Engineer: A helical phenylalanine sits among the hydrophobic side chains of this site on our target, a universal stress protein from Coriobacteriia.

The target sequence is: MAVDKMLVAFDESEGSKKALKTASELAVANPNAHIDLVYVVPIPMLNSDQMASFQSILDLMISDGEDLLAAAASDMGDDVASRTDSLLLTGTNPASEILRLADQREYDMIVIGNRGLSGLKEYTGSVSHKVLAGAKVPVLVVK

The starting 64-residue minibinder is: EKEETLRLLEEIAAVEGDDDSKEFISFVRGLIDEADKMSGDDKLNYLNTTLRFAKALLKYIKAQ

Computed backbone of the complex, before any changes:
């Protein structure tokens, strides 16, 4: 059972950085492996007038997401980077966008972090939890 | 996230006399109200999206 095409869900968290590192190591071990490195910009649902009114804010959010992906890609070795595509998506629900992409493209595995947050309060409802619940392919959760 | 978003709205409101900021604040407050009608993971998702939008708005206003 070869893992030739991986979707890596990425955000600003340490968990997602560990997930990318693990996926990169798998790609080193398998020269045929390809990575789609995915960040979903969380954007509220907007009508046409609001899209026009908030365009500059949306552009800023998209630009920040592109910078995030570029930084993540620059930390990969040249070999794996040459087999990685960075994909920026937008949506109100990041987990739904990841699952929709996985339905549109045939991945062998989705690679995600276990937790994106830590702190004084416990956080729930992470993107990884929803992806686990909805995925139709193997999911590797990196702790 | 709701509390942090509300704090961000207060900071945004401190920007004097900008009608565009008032529209943005009203929109974000509406998103919070809508999230209060939700529960579970949907509410958390909606609040996180709202927080990210509010942060972007504050960053944009400060850059003007």
């Amino acid at each position: 059972m070869a893992v030739d095409k991986m979707l890596v869900a990425f955000d600003e968290s340490e968990g997602s950085k560990k997930a990318l590192k693990t996926a990169s190591e798998l790609a080193v071990a398998n020269p045929n492996a390809h990575i789609d490195l995915v960040y979903v910009v969380p954007i509220p649902m907007l009508n046409s007038d609001q899209m026009a009114s908030f365009q500059s804010i949306l552009d800023l959010m998209i630009s920040d997401g592109e910078d995030l992906l570029a930084a993540a890609a620059s930390d990969m070795g040249d070999d794996v980077a040459s087999r990685t595509d960075s994909l920026l998506l937008t949506g109100t629900n990041p987990a739904s966008e990841i699952l929709r992409l996985a339905d549109q493209r045939e991945y062998d595995m989705i690679v995600i972090g276990n937790r994106g947050l830590s702190g004084l309060k416990e956080y729930t409802g992470s993107v990884s939890h929803k992806v686990l619940a909805g995925a139709k392919v193997p999911v590797l959760v990196v702790k | 996230e709701k509390e942090e978003t509300l704090r961000l709205l207060e900071e945004i409101a401190a920007v004097e006399g900008d009608d565009d900021s008032k529209e943005f604040i009203s929109f974000v407050r509406g998103l919070i109200d809508e999230a209060d009608k939700m529960s579970g993971d949907d509410k958390l998702n909606y609040l996180n999206t709202t927080l990210r939008f509010a942060k972007a708005l504050l960053k944009y206003i400060k850059a003007q």

How do they meet?

Analyst: The structures and binding effects here are all computed, and would need experiments to confirm them. That phenylalanine, target Phe54, forms a hydrophobic patch with Pro44, Ile57 and Met61. The binder covers it with Phe24 and Phe27 from helix 2 and Phe53 from helix 3.

Engineer: Does binding rise after the binder substitutions Leu31His and Tyr46Ile?

Analyst: No, predicted binding stays flat, so the start remains the incumbent. Leu31 in helix 2 rests on target Pro44, whereas histidine only grazes Pro44 and Met45. Position 46 in helix 3 has no stable contact either way. Binder Phe53 also loses target Met61, at no evident net cost.

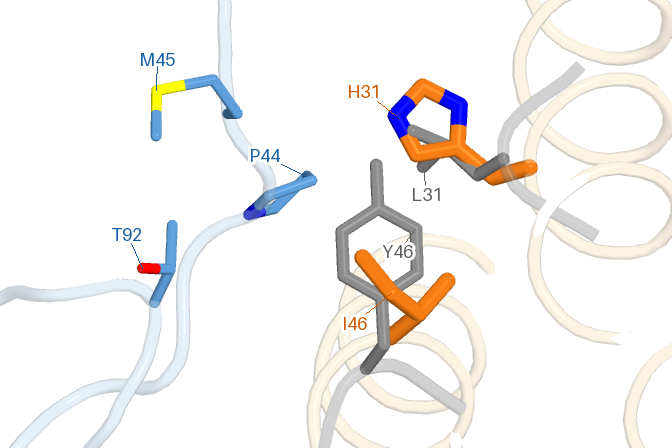
Leu31His and Tyr46Ile near target Pro44, Met45 and Thr92, with old side chains gray, new ones orange and target residues blue. Throughout, dashed lines are the polar contacts of just the one model drawn; the text follows the consensus of the predictions, so the two can differ.

Engineer: Is Leu44Asn with Thr49Phe, both in helix 3, an upgrade?

Analyst: No, it's a sideways move in predicted binding. Phe49 keeps threonine's contacts with target Pro42, Ile43 and Pro44 and adds Leu58 and Met61, while Asn44 brushes target Tyr123. However, binder Phe27 and Leu31 both come off target Pro44, which may cancel the gain.

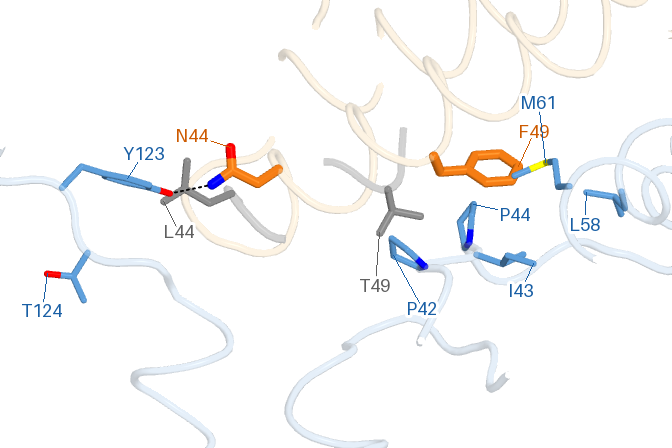
Thr49Phe and Leu44Asn with target Pro42, Ile43, Pro44, Leu58, Met61 and Tyr123.

Engineer: Is complex formation favoured or disfavoured by Glu23Lys with Phe24Val?

Analyst: Disfavoured, in the predictions. Phe24 spans target Ser53, Phe54 and Ile57, but valine reaches only Phe54, which binder Phe53 now loses. Lys23 gains a hydrogen bond to target Ser53. The thinner hydrophobic cover may be responsible, though neither substitution is isolated.

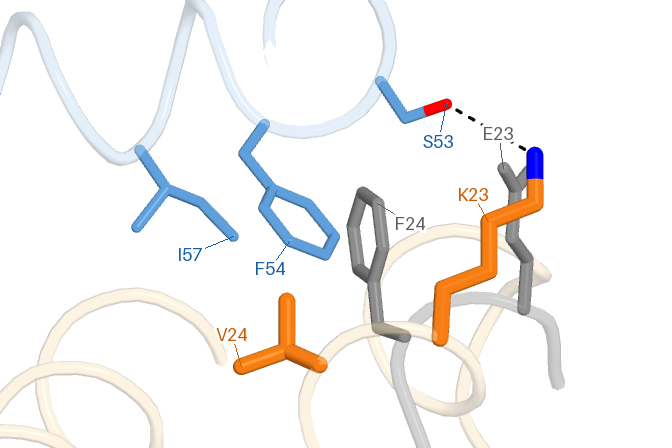
Phe24Val and Glu23Lys with target Ser53, Phe54 and Ile57.

Engineer: Does the design with Leu31Trp and Leu44Asn show enhanced affinity?

Analyst: No, computed affinity is diminished. Tryptophan keeps target Pro44 and adds Leu46 and Phe54, and Asn44 meets target Leu120. Binder Phe27 loses target Pro44, but that also happens in designs that hold level, so the contacts don't explain the decline.

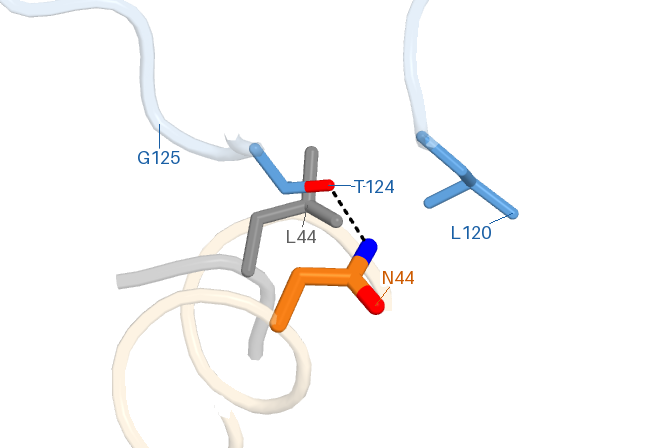
Leu44Asn with target Leu120, Thr124 and Gly125.

Engineer: Is binding better after Asp42Ser and Lys59Arg, or not?

Analyst: Not better; it's predicted to be unchanged. Late in helix 3, arginine does what lysine does, lying against target Leu60 and forming a salt bridge with Asp64. Binder position 42 has no lasting contact before or after, although neighbouring Asp41 slips off target Lys130.

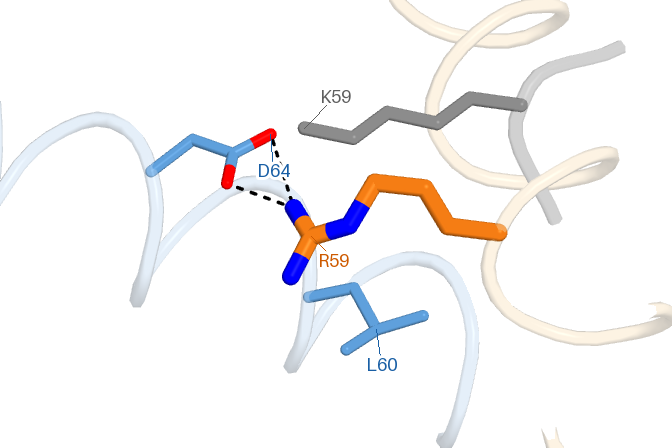
Lys59Arg with target Leu60 and Asp64.

Engineer: Would Thr49Ser be expected to raise or lower binding?

Analyst: Neither; the expectation is no change. Serine sits against target Pro42, Ile43 and Pro44 as threonine does, suggesting that threonine's methyl group is dispensable. The starting design is still the incumbent.

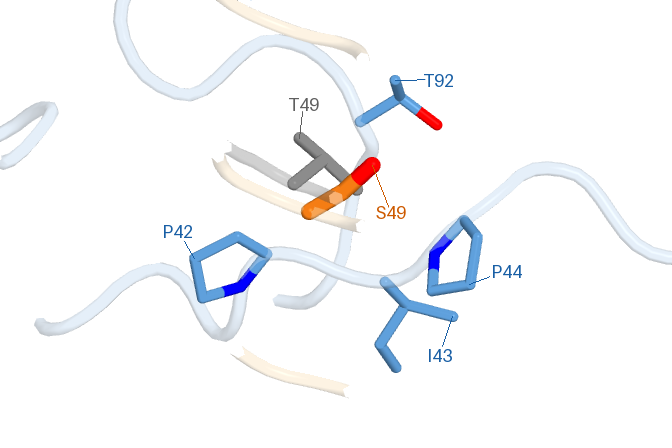
Thr49Ser with target Pro42, Ile43, Pro44 and Thr92.

Engineer: Does binding rise after Glu1Met?

Analyst: Yes, predicted binding rises sharply, and this design becomes the incumbent. Glutamate at the binder's N-terminus has no stable target contact, and methionine only skims target Gly119. A flexible hydrophobic side chain may suit that neighbourhood, but so faint a contact doesn't explain so large a gain.

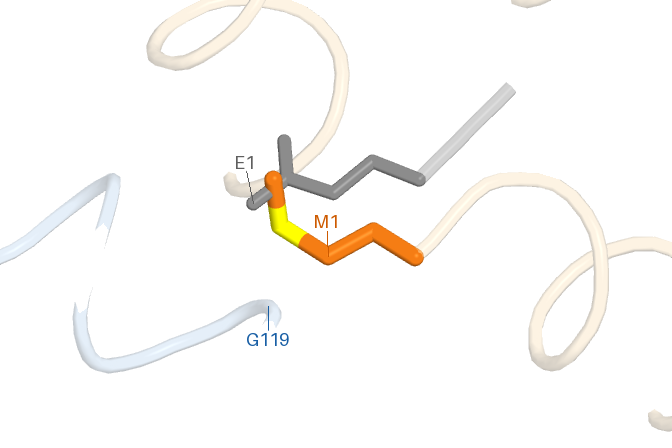
Glu1Met with target Gly119.

Engineer: Is Phe53Arg an upgrade over this incumbent?

Analyst: No, it's a severe predicted downgrade. Binder Phe53 lies at the centre of the patch, against target Pro44, Phe54, Ile57 and Met61. With arginine, the binder can't be placed reliably on the target. Presumably a charge is too costly to bury among those nonpolar side chains.

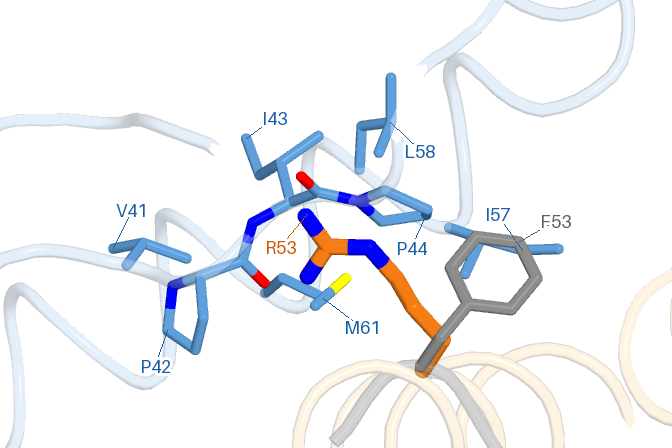
Phe53Arg laid onto the earlier design's pose, with target Pro44, Ile57, Leu58 and Met61.

Engineer: Do Phe24Leu, Phe27Leu and Thr49Asp together favour or disfavour the complex?

Analyst: They strongly disfavour it, as modelled. Position 24 gives up its packing against target Phe54 and Ile57. Leu27 keeps target Leu46 and Gln50 but loses Pro44 and Phe54, and Asp49 retains only target Pro42. Binder Asn45 gains a hydrogen bond to target Ser126, apparently too little to offset the shrunken hydrophobic surface. No single substitution can be blamed.

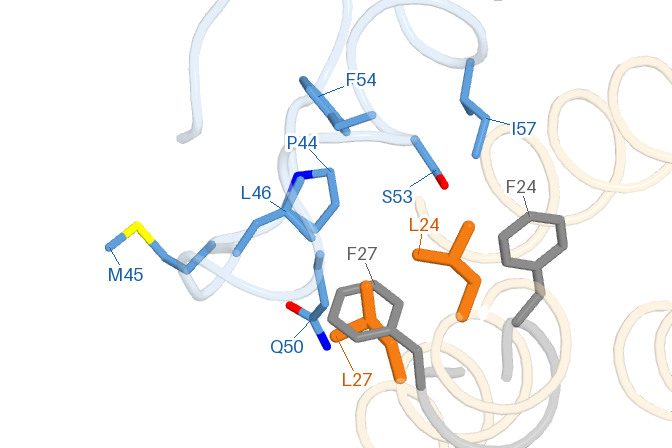
Phe27Leu and Phe24Leu with target Pro44, Leu46, Gln50, Phe54 and Ile57.

Engineer: Does combining Leu31Lys, Leu44Glu and Phe53Tyr enhance affinity?

Analyst: No, predicted affinity is greatly diminished, and no dependable bound arrangement emerges. In the incumbent, Leu31 touches target Pro44, Leu44 touches target Glu122, and Phe53 fills the patch. Lysine beside a proline, an acid beside an acid, or a buried hydroxyl could each contribute.

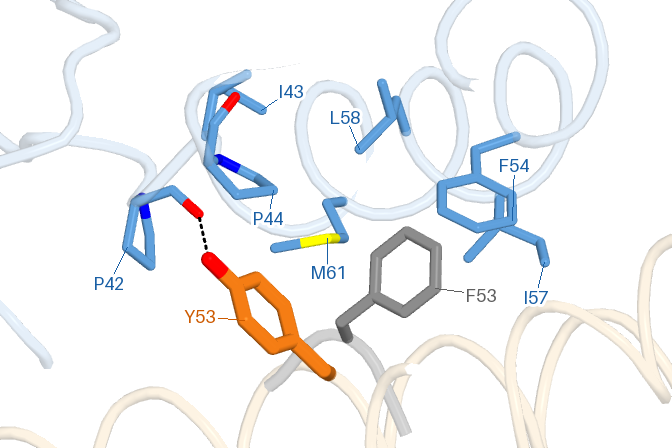
Phe53Tyr with target Pro44, Phe54, Ile57 and Met61.

Engineer: Is binding better after Tyr46Thr and Arg52Ala, or not?

Analyst: Better, yes, by prediction, and both are carried forward. Alanine gives up arginine's salt bridge to target Glu12 but stays against Pro42, while position 46 still lacks a steady partner. Along helix 3, Asp41 gains a salt bridge to target Lys130, Asn45 meets target Asn93, and Thr49 meets target Thr92. Smaller side chains may let the helix settle differently, though the credit can't be divided.

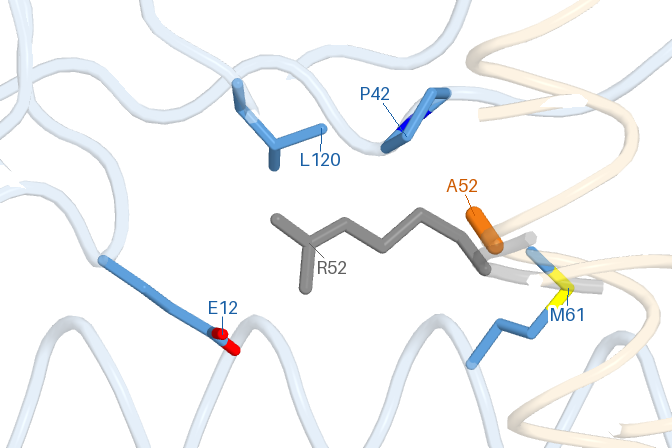
Arg52Ala with target Glu12, Pro42, Met61 and Leu120.

Engineer: Would Met1Ala raise or lower binding?

Analyst: It's expected to lower it greatly, so methionine stays. In this incumbent, Met1 nestles against target Leu120. Alanine loses that contact and makes a backbone hydrogen bond to target Glu122 instead. Since both glutamate and alanine fare much worse than methionine, a long nonpolar side chain seems to matter here.

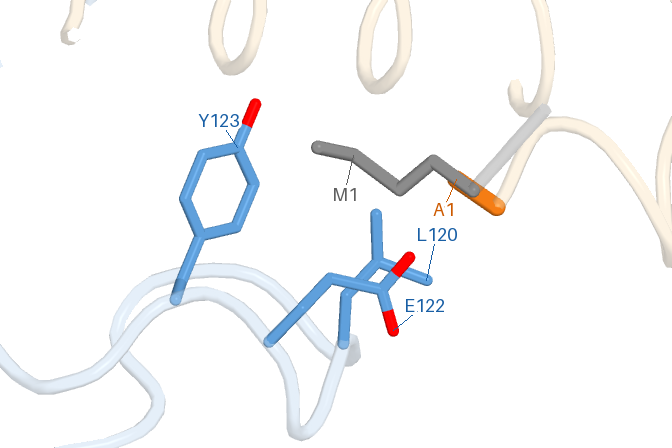
Met1Ala with target Leu120, Glu122 and Tyr123.

Engineer: Does binding rise after Asp41Gln?

Analyst: No, computed binding stays flat. Glutamine remains against target Lys130 but trades the salt bridge for a hydrogen bond to target Ser126. One polar interaction plausibly stands in for the other, and the incumbent keeps Asp41.

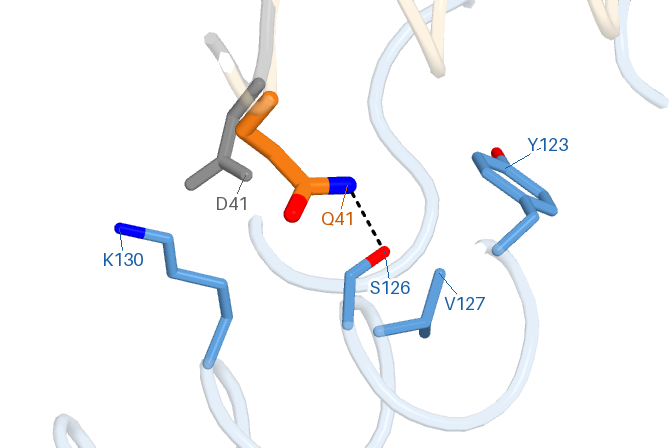
Asp41Gln with target Ser126 and Lys130.

Engineer: Is the design with Glu23Ile, Asn48Met and Thr49Asp an upgrade?

Analyst: No, it's a predicted downgrade. Ile23 only grazes target Phe54, while Met48 makes fuller contact than asparagine, reaching target Pro42, Leu120 and Tyr123. Asp49 keeps threonine's partners, so lost packing isn't the explanation. A carboxylate against the nonpolar target stretch from Pro42 to Pro44 may be costly to strip of water, though aspartate never appears alone.

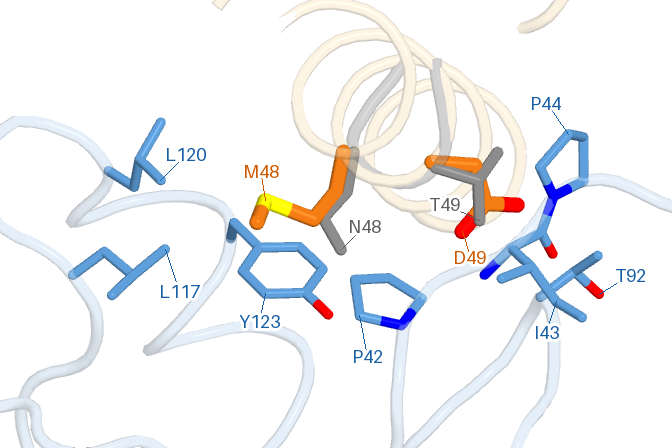
Thr49Asp and Asn48Met with target Pro42, Ile43, Pro44, Leu120 and Tyr123.

Engineer: Is complex formation favoured or disfavoured by Phe24Gly, Asn45Asp and Ala52Ser?

Analyst: Neither; modelled formation is unaffected, and the incumbent stands. Glycine sheds the ring's packing against target Phe54 and Ile57. Meanwhile, Asp45 adds a hydrogen bond to target Asn93 and a salt bridge to Lys130, and Ser52 hydrogen-bonds to the backbone of target Pro42. These gains may balance the missing ring.

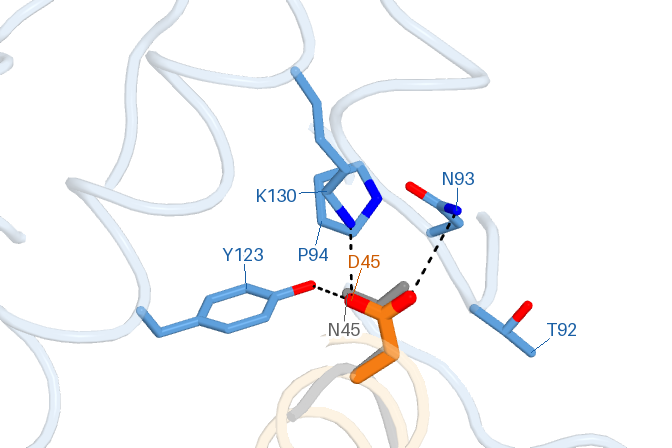
Asn45Asp with target Asn93, Tyr123 and Lys130.

Engineer: Does the design with Asp20Phe, Phe24Gly and Thr49Ser show enhanced affinity?

Analyst: Yes, predicted affinity is enhanced, and all three pass into the incumbent. Asp20 in helix 2 has no stable contact, but Phe20 covers target Phe54 and Ile57, the very residues Phe24 vacates. Ser49 keeps target Pro42 to Pro44 while losing Thr92, and binder Phe53 gains target Leu58. The ring may serve better from one helical turn away, although no design isolates that effect.

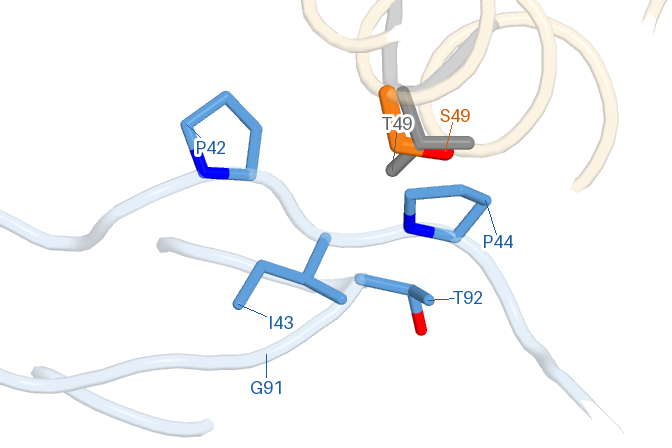
Thr49Ser with target Pro42, Ile43, Pro44 and Thr92.

Engineer: Is binding better after Ser49Trp, or not?

Analyst: It's worse, as computed, so serine stays. Tryptophan keeps target Pro42, Ile43 and Pro44 and adds Thr92, while binder Leu31 loses target Pro44. The earlier Phe49 design loses that contact too without a net penalty, so the cause is uncertain. The larger indole may exceed the room available.

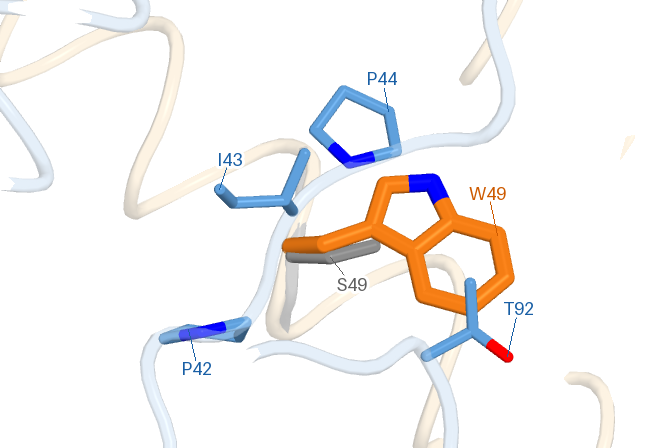
Ser49Trp with target Pro42, Ile43, Pro44 and Thr92.

Engineer: Would Asn45Gln with Lys59Trp raise or lower binding?

Analyst: They're expected to lower it greatly, leaving no trustworthy placement of the binder. In the incumbent, Asn45 lies against target Thr92 and Asn93 and hydrogen-bonds to Tyr123, while Lys59 lies against target Leu60 and pairs with Asp64. Tryptophan can't form that salt bridge, and glutamine's extra length may misplace its amide. Either or both could be responsible.

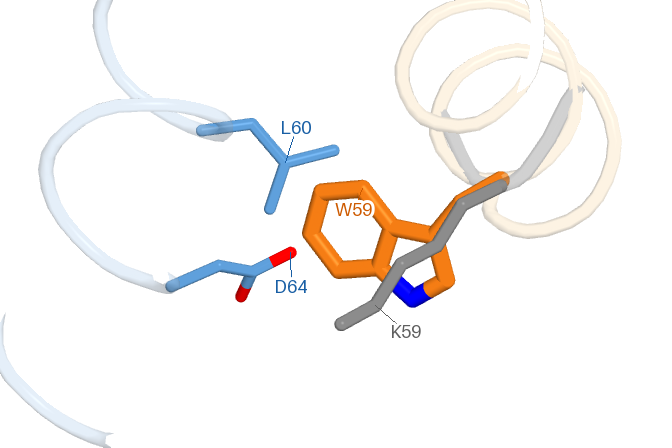
Lys59Trp laid onto the earlier design's pose, with target Leu60 and Asp64.

Engineer: Which design ranks best overall?

Analyst: The one carrying Glu1Met, Asp20Phe, Phe24Gly, Tyr46Thr, Thr49Ser and Arg52Ala. It's predicted to bind far better than the start, with a confidently modelled interface.

Its sequence is: MKEETLRLLEEIAAVEGDDFSKEGISFVRGLIDEADKMSGDDKLNTLNSTLAFAKALLKYIKAQ

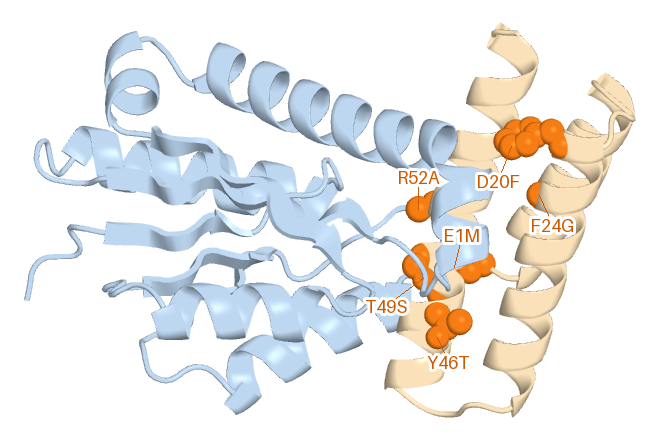
The whole final complex, with the target pale blue, the binder pale orange and side chains that differ from the start as orange spheres.

Engineer: What does this target want from a binder?

Analyst: The predictions favour phenylalanines over the target's patch of Pro44, Phe54, Ile57 and Met61. The best design supplies Phe20, Phe27 and Phe53, flanked by Leu31, Ala56, Leu57 and Tyr60. Glycine at binder position 24 is tolerated when accompanied by new contacts elsewhere. The clearest single preference is for methionine at binder position 1, which ends up against target Leu120 and Tyr123.

Around that core, the favoured side chains are polar: Asn45 near target Asn93 and Tyr123, aspartate or glutamine at 41 near target Lys130, and lysine or arginine at 59 opposite target Asp64. Serine or threonine suffices at binder position 49, and Thr46 and Ala52 are favoured as a pair.

In the binder, the predictions argue against arginine at 53, alanine or glutamate at 1, and tryptophan at 49. Aspartate at 49, tyrosine at 53, leucine at 27 and tryptophan at 59 also look best avoided, with less certainty because each appears only alongside other substitutions.